Substitutions in a minibinder against a BrnT family toxin

The target was a bacterial BrnT family toxin with this sequence: MLIRFEWDEAKSQSNQRKHGVSFEEACQVFRDPLHVSVQDRIEGSEQRWQTLGLVQDRPLLLVAHTLRDQEGTEIVRIISARKATPIERRRYEQENG

The starting design was a helical minibinder of 90 residues: SAEANRYLQALFGELEKLEKIPDPAFAESVRMIRGTGEAMKAAGASYIEIFTVLKFFLTVLFGRFPQYKQLQPKAKELLKEIYRAAKAAQ

The two are predicted to dock like this:
């Protein structure tokens, strides 16, 4: 079973301009052992999620993404990434406290 | 660490119990997650890496099967013990 990441490169570049985070950097939140993932809602075959995680040299990030299962591989599609709000930071801390 | 491995094997045992639930889609998903953890262990992945991957997949599992959410706490407990033991060994 594997995890694979995908995204629209134009959206990654826009996210870098708007929030200072590329999607290549954003996907590293999944390497944070303390990441916190919460499901927003289920839409068709793709689930919508938010994942909080630390990436080296970055403040805590909130990453919006979808998930789909494709023959035993989890496909994570990155939608957006930004600095976590204070409320989201408290949630990350509480889930890991 | 021997302690982290004991908790990892306990987690695999718990997942084997969940695989016996008579819901083929759920059972197959659990089997795939356990298989991933076993393969990572065999490939020499660290306990922190295995923990990180299994935590993600188990979170996704219980998001996809909310009817079984009451079964999640035991798996979460074992995951926390793997992490604690692996960190203590560093």
């Amino acid at each position: 079973m594997l995890i694979r990441f995908e995204w629209d490169e134009a959206k990654s570049q826009s996210n870098q301009r708007k929030h200072g985070v590329s999607f290549e950097e954003a996907c590293q939140v999944f390497r944070d052992p303390l990441h916190v993932s919460v499901q927003d809602r289920i839409e068709g075959s793709e689930q919508r999620w938010q994942t909080l995680g630390l990436v080296q040299d970055r403040p805590l990030l909130l990453v919006a993404h979808t998930l789909r299962d494709q023959e035993g591989t989890e496909i994570v599609r990155i939608i957006s990434a930004r600095k976590a709000t204070p409320i989201e930071r408290r949630r990350y801390e509480q889930e890991n406290g | 660490s021997a302690e982290a491995n004991r908790y990892l094997q306990a987690l695999f045992g718990e997942l084997e119990k969940l695989e016996k639930i008579p819901d083929p889609a759920f059972a197959e998903s659990v089997r795939m997650i356990r298989g991933t953890g076993e393969a990572m262990k065999a490939a020499g992945a660290s306990y922190i890496e295995i923990f990180t991957v299994l935590k993600f997949f188990l979170t996704v599992l219980f998001g996809r099967f909310p009817q079984y959410k009451q079964l999640q706490p035991k798996a979460k407990e074992l995951l926390k013990e793997i992490y604690r033991a692996a960190k203590a060994a560093q």

The site combined a target loop carrying P33, L34 and H35 with a neighbouring surface around I3, F30, W49 and L67, flanked by M1 and the acidic D69 and E74. The binder met it mainly with helix 3. Binder I48, F51 and T52 surrounded target P33, binder K55 hydrogen-bonded to the loop backbone, and binder F56, F57, T59 and V60 covered the adjacent surface. Binder R64 paired with target E74, while helices 2 and 4 contributed M32 and Y83. All structures and binding effects described here were computed, and none was measured. Every substitution was made in the binder.

The first variant, M32->E/F57->M, was predicted to be strongly deleterious. Binder M32 had rested against target M1 and G72, and binder F57 against target M1, I3 and E74. No reliable complex emerged for the variant. A carboxylate near an acidic patch and the loss of an aromatic ring were both plausible causes, and the starting design was kept.

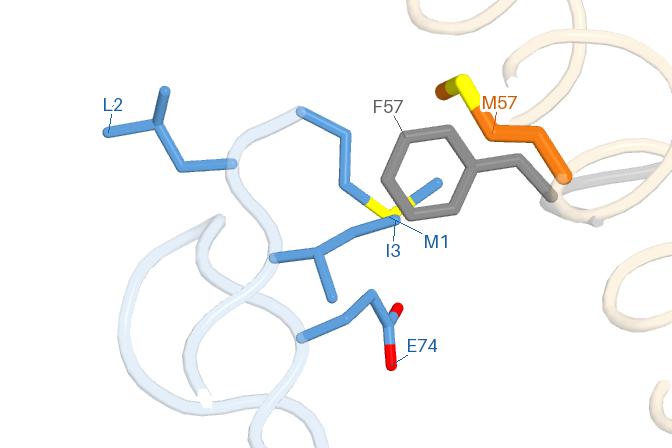
F57->M near target M1, L2, I3 and E74, with the old side chain gray, the new one orange and target residues blue. These views use one predicted model apiece and draw its polar contacts as dashes; the discussion ignores those that don't recur across predictions.

M32->R/V53->R was predicted to be beneficial and became the best design so far. Binder R32 gave up target M1, stayed against G72 and formed a salt bridge with D69. Binder R53 reached target I3, where the short valine had made no lasting contact. Positive charge probably suited this acidic edge, although the arginines' contributions could not be separated.

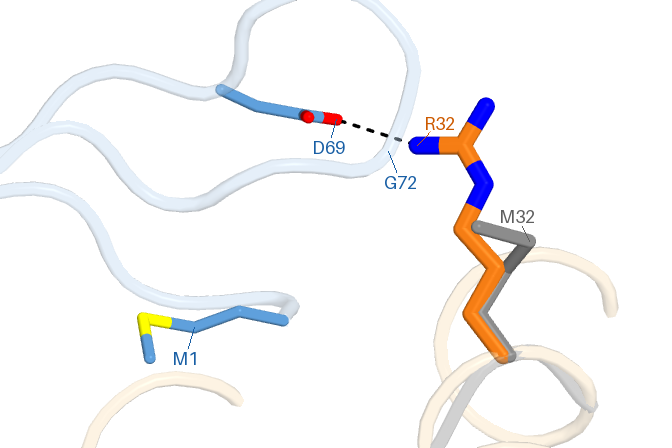
M32->R beside target M1, D69 and G72.

With both arginines in place, F51->Y/K55->E was predicted to be severely deleterious. The tyrosine lay against target P33 as the phenylalanine had. Binder E55, however, only grazed target H35 and lacked the lysine's hydrogen bonds to the backbone of P33 and H35. A carboxylate cannot donate to backbone carbonyls, which made it the likelier culprit.

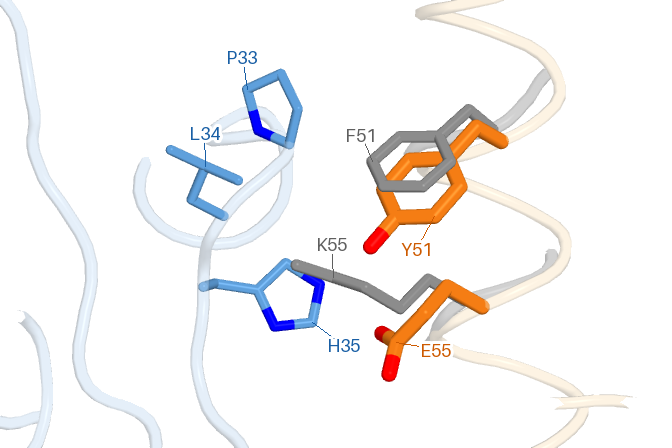
K55->E and F51->Y with target P33, L34 and H35.

A large deleterious effect was also predicted for K55->Y/Y83->L. Binder Y55 kept the contact and backbone hydrogen bond with target H35 but not the bond to P33, and binder F51 came away from that proline. Binder L83 still touched target P33 and L34, and binder K76 gained backbone bonds to target L34 and H35. These apparently could not replace the original grip on the loop.

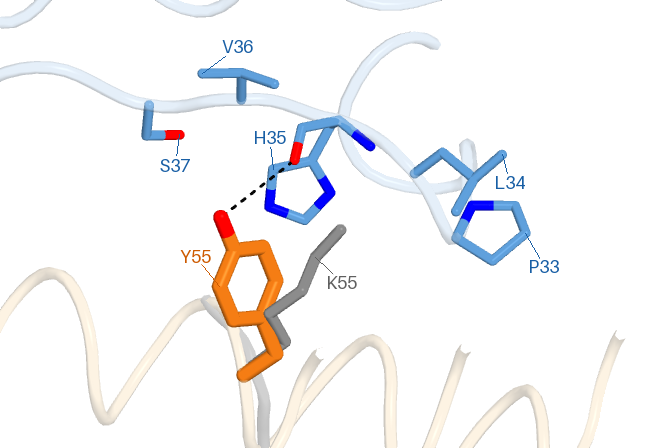
K55->Y alongside the target stretch from P33 to S37.

K55->N/F56->A was predicted to be highly deleterious, and the binder could no longer be placed with confidence. Asparagine was probably too short to reproduce the lysine's bonds, while alanine removed the ring that had sat against target I3, F30 and L67. Either loss might have sufficed.

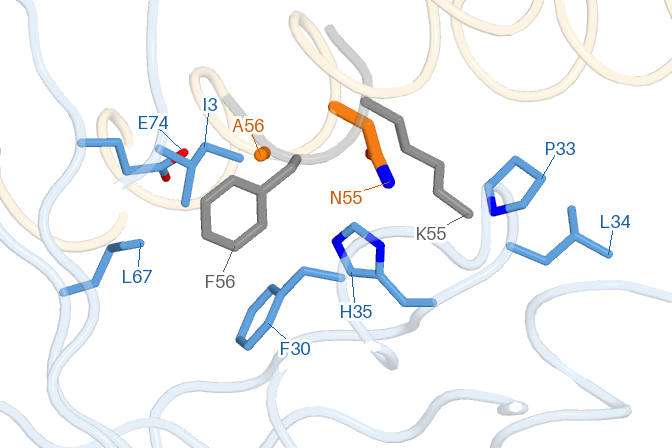
F56->A and K55->N amid target I3, F30, P33, H35 and L67.

The chemically conservative R32->K/T52->S was predicted to be strongly deleterious. Binder K32 touched target M1 in place of the arginine's contacts with D69 and G72. Binder S52 held target P33 but lost R31. Although binder F51 gained target L34, binder K55 lost its bond to target P33 and its packing against H35, suggesting that the threonine methyl helped seat the helix on the loop.

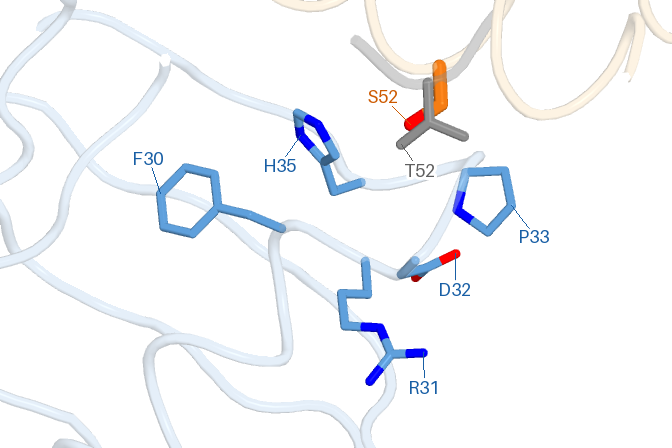
T52->S near target F30, R31, D32, P33 and H35.

For I48->F/F56->I, the prediction was again heavily deleterious, with no trustworthy binding mode. The pair put a bulkier residue beside target P33 and a smaller, branched one against target I3, F30 and L67. Hydrophobicity alone seemed insufficient, though either change of shape could have been responsible.

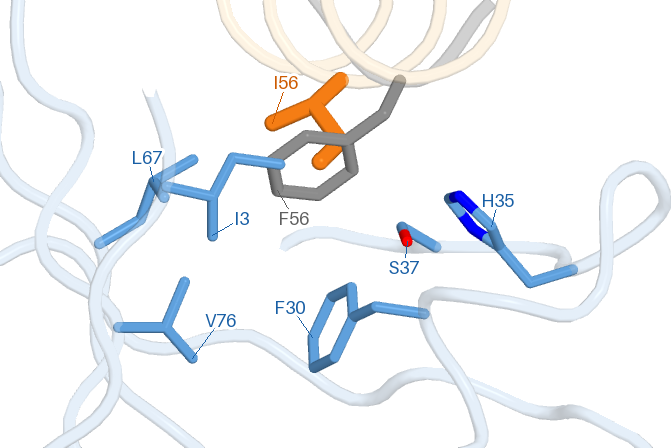
F56->I facing target I3, F30, L67 and V76.

R53->Y/K55->R was predicted to be deleterious. The tyrosine lost the contact with target I3. Binder R55 rested on target L34 and hydrogen-bonded to N96 and the backbone of L34 and H35, but no longer to P33. Binder F56 gained target S37, while binder T52 lost target R31. Keeping the charge at position 55 evidently did not preserve the lysine's geometry.

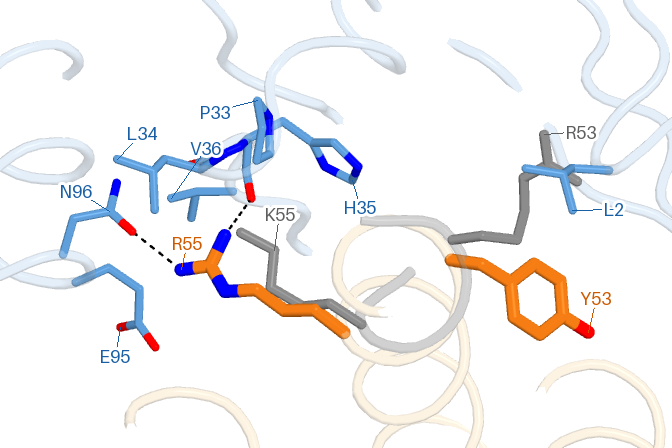
K55->R and R53->Y with target L2, P33, L34, H35 and N96.

S29->K/A45->V was predicted to be beneficial, and it replaced the best design so far. Neither original residue had engaged the target steadily, and the valine, in a binder loop, did not either. Binder K29 formed salt bridges with target D69 and E74, taking over D69 from binder R32. Binder I33 gained target M1, and binder T59 lost target S37. The new charge pairing was the most evident explanation, though it was not tested alone.

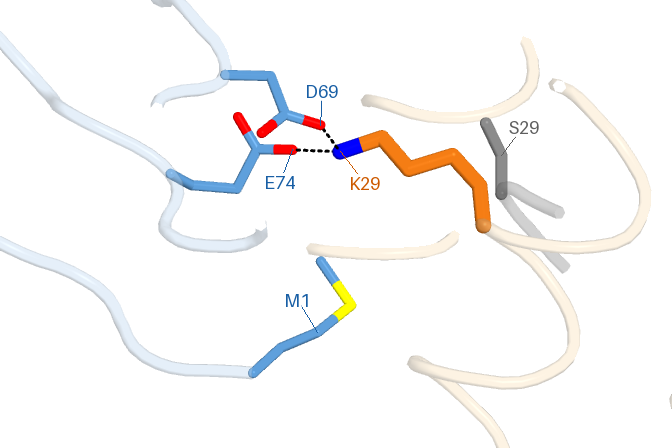
S29->K near target M1, D69 and E74.

On this new background, R53->G/Y83->H was predicted to be deleterious. Glycine abandoned target I3, whereas histidine stayed against target L34 as the tyrosine had. Glycine's tendency to weaken helices, or the smaller and more polar ring at position 83, could have accounted for the cost.

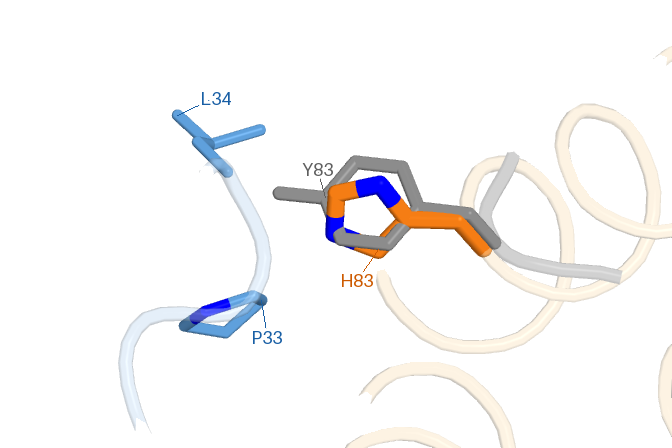
Y83->H next to target P33 and L34.

The single substitution F12->Y was predicted to be neutral and was not adopted. This position in binder helix 1 made no persistent target contact with either ring, so the added hydroxyl had little opportunity to matter at the interface.

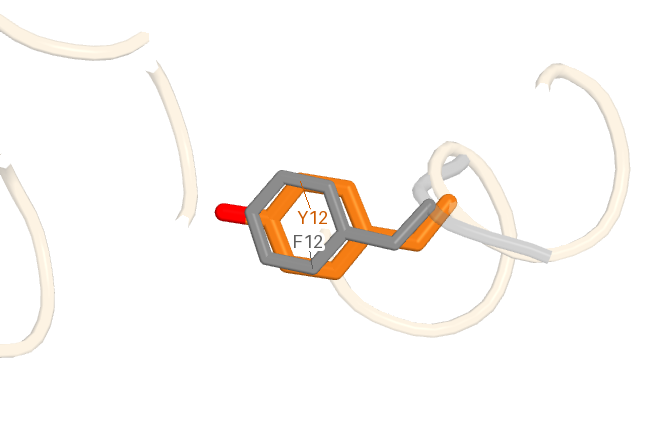
F12->Y, with no target residue close enough to be drawn.

T36->Y, also made alone, was predicted to be deleterious. Binder T36 had hydrogen-bonded to the backbone of target M1, and the tyrosine merely leaned against that residue. Binder R53 also lost target I3, although binder F56 gained target E74. A small hydroxyl side chain seemed to fit the target's N terminus better than a large ring.

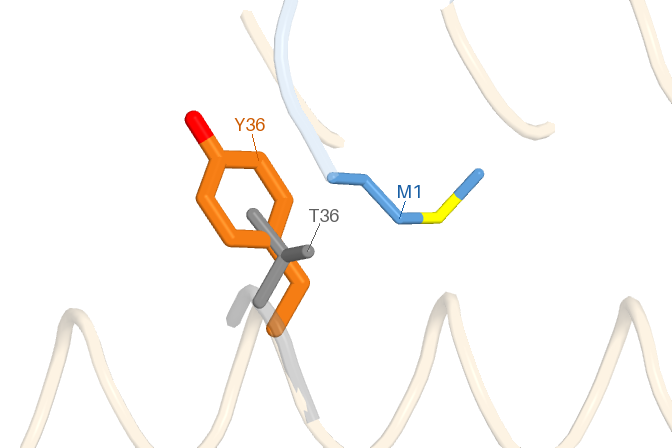
T36->Y beside target M1.

A deleterious effect was predicted for R32->K/T36->N. Binder R32 had been lying against target M1 and G72, but the lysine only brushed G72. The asparagine touched target L2 without the threonine's backbone bond, and binder I33 lost target M1. Helix 2 thus appeared to release the N terminus.

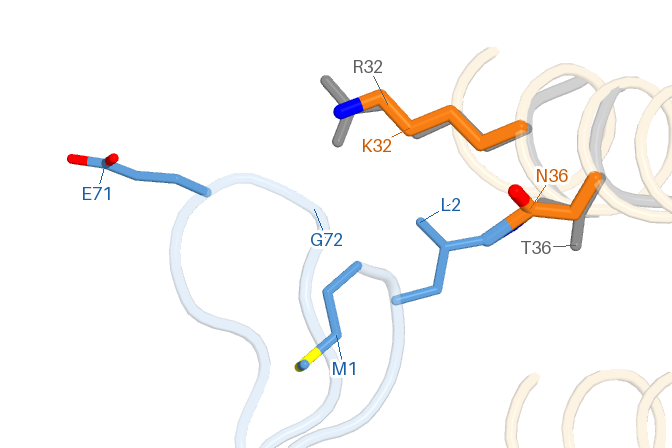
R32->K and T36->N with target M1, L2, E71 and G72.

R32->M/R53->T came out neutral in the prediction and was not carried forward. Methionine matched the arginine's contacts with target M1 and G72. Threonine did not reach target I3, and binder F56 picked up target E74. With binder K29 supplying the salt bridges, both arginines seemed dispensable.

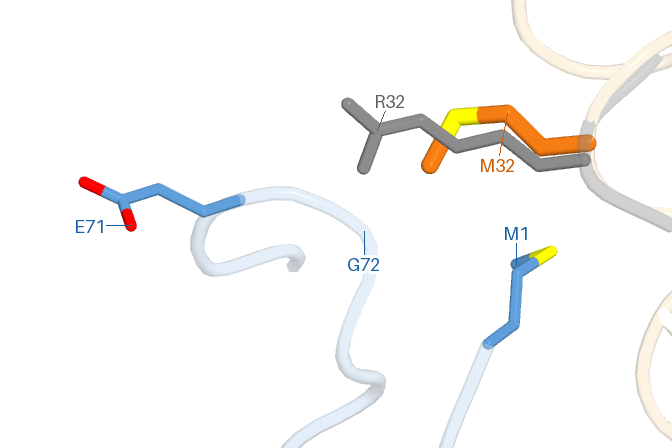
R32->M near target M1, E71 and G72.

R32->H/F56->D was predicted to be severely deleterious. Histidine made no sustained contact, and the aspartate hydrogen-bonded to target H35 instead of covering I3, F30 and L67. The binder shifted, with its F51 gaining target L34, its K29 losing both salt bridges and its I33 leaving target M1. A charge facing the hydrophobic patch probably drove the rearrangement.

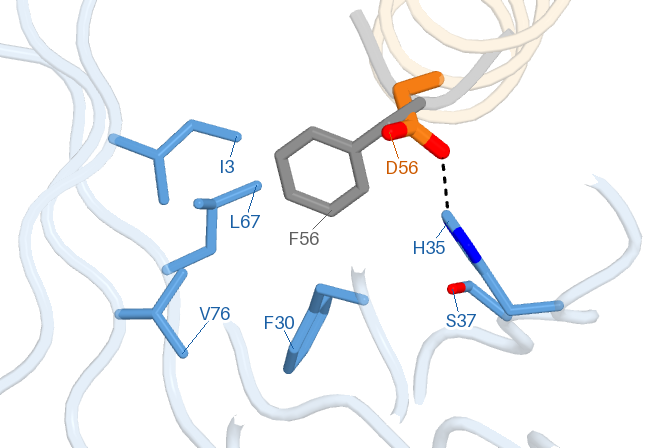
F56->D among target I3, F30, H35, L67 and V76.

The prediction for R53->Y/V60->A was neutral, leaving the best design so far unchanged. Tyrosine again missed target I3. Binder A60 lost target L67 but made a backbone hydrogen bond to Q47, and binder F56 extended to target V76. Since Y53 was tolerated here, the earlier cost of R53->Y/K55->R more likely came from position 55.

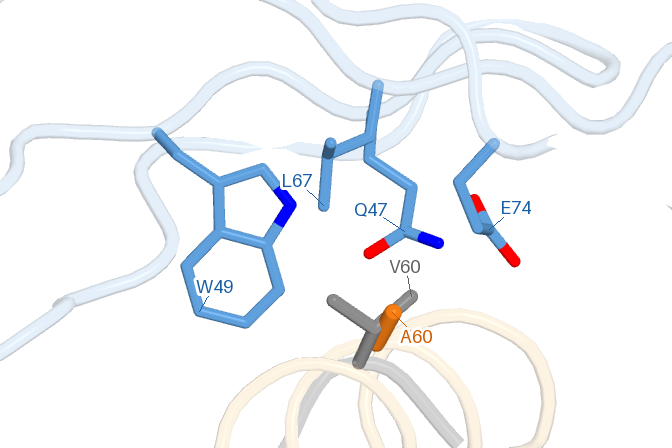
V60->A with target Q47, W49, L67 and E74.

R32->F/I33->R was predicted to be strongly deleterious. Phenylalanine preserved the contacts with target M1 and G72, and binder F56 gained target V76. Binder R33 traded the isoleucine's contact with target M1 for a salt bridge to E74, which binder K29 then lost. The new cation apparently competed for an occupied partner, although this exchange hardly explained so large a penalty.

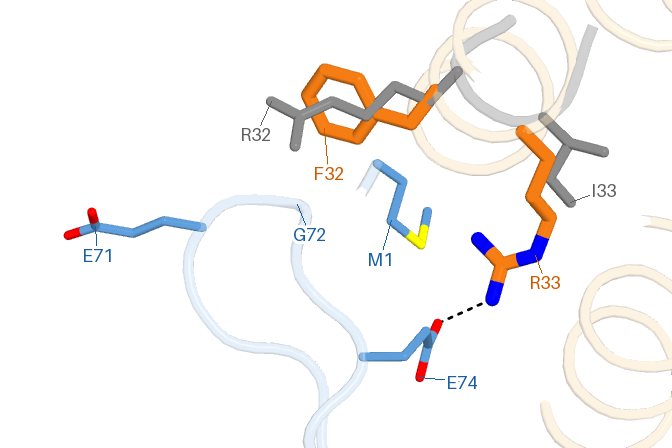
R32->F and I33->R near target M1, E71, G72 and E74.

F51->M was predicted to be beneficial by itself and became the best design so far. Methionine lay against target P33 just as phenylalanine had, and the differences appeared elsewhere. Binder F56 added target E74 and V76, binder K80 hydrogen-bonded to the backbone of target E95, and binder R32 lost target G72. The flexible side chain may have let the binder settle more closely.

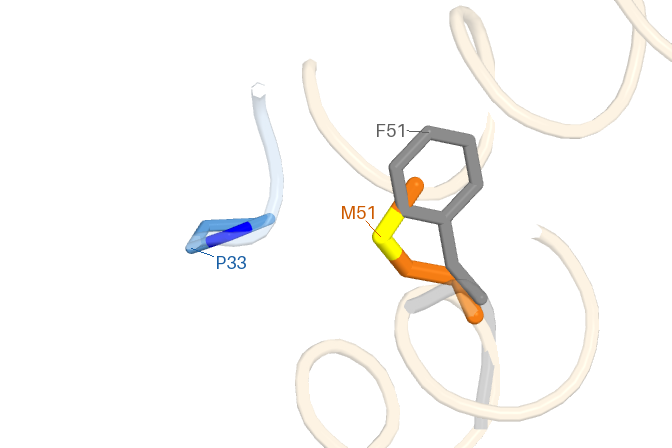
F51->M against target P33.

V60->Y/G63->L was predicted to be deleterious and was discarded. Binder Y60 kept target L67, added W49 and H65, and hydrogen-bonded to S37, T51 and H65. Binder L63 rested on target W49, which the glycine had only skimmed, and binder R64 reached target L67. Yet binder F56 lost target L67 and binder T59 lost target W49, so the added bulk seemed to displace existing packing.

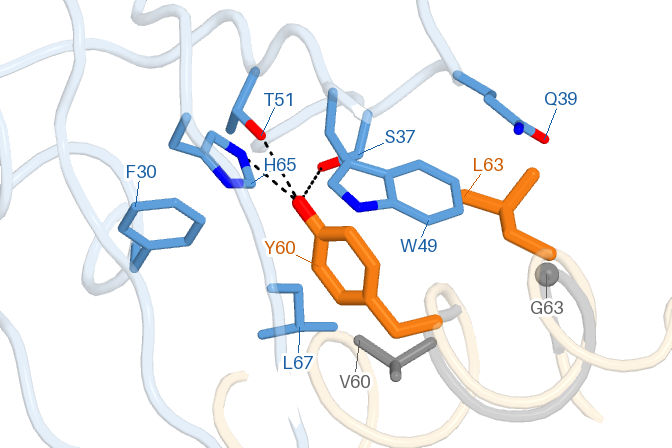
V60->Y and G63->L with target S37, Q39, W49, T51, H65 and L67.

The best design overall carried S29->K/M32->R/A45->V/F51->M/V53->R. It had a confidently modelled interface and was predicted to be a large improvement on the start: SAEANRYLQALFGELEKLEKIPDPAFAEKVRRIRGTGEAMKAAGVSYIEIMTRLKFFLTVLFGRFPQYKQLQPKAKELLKEIYRAAKAAQ

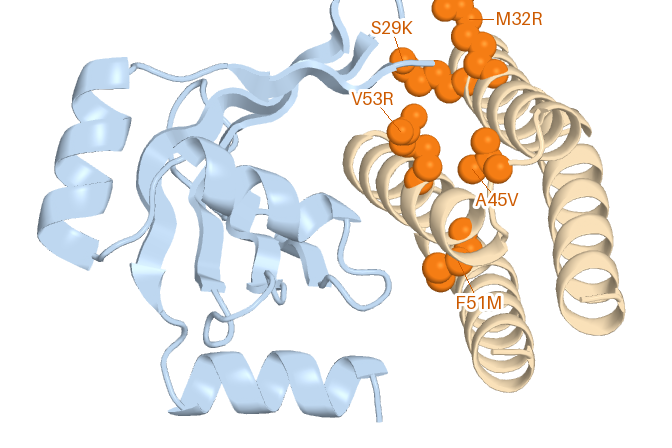
The final complex, with the target pale blue, the binder pale orange and side chains that differ from the start as orange spheres.

The predictions favored a binder with phenylalanine at position 56, over target I3, F30 and L67, and lysine at 55, bonded to the backbone of target P33 and H35. Every variant altering either fared worse, though each included another substitution. Around the target's P33 loop, the preferred set was binder I48, T52 and Y83 with a flexible methionine at 51. At the target's N terminus it was binder I33 and F57 with a small hydrogen-bonding threonine at 36.

Along the acidic edges, the favored design paired binder K29 with target D69, binder R64 with target E74 and binder K76 with target E95. Once K29 was present, position 32 accepted arginine or methionine, and position 53 tolerated several side chains. The predictions argued against acidic residues at binder positions 32, 55 and 56, an extra cation at 33, and added bulk at 36 or at 60 and 63 together. New contacts tended not to help when they displaced those on the target's loop or hydrophobic patch.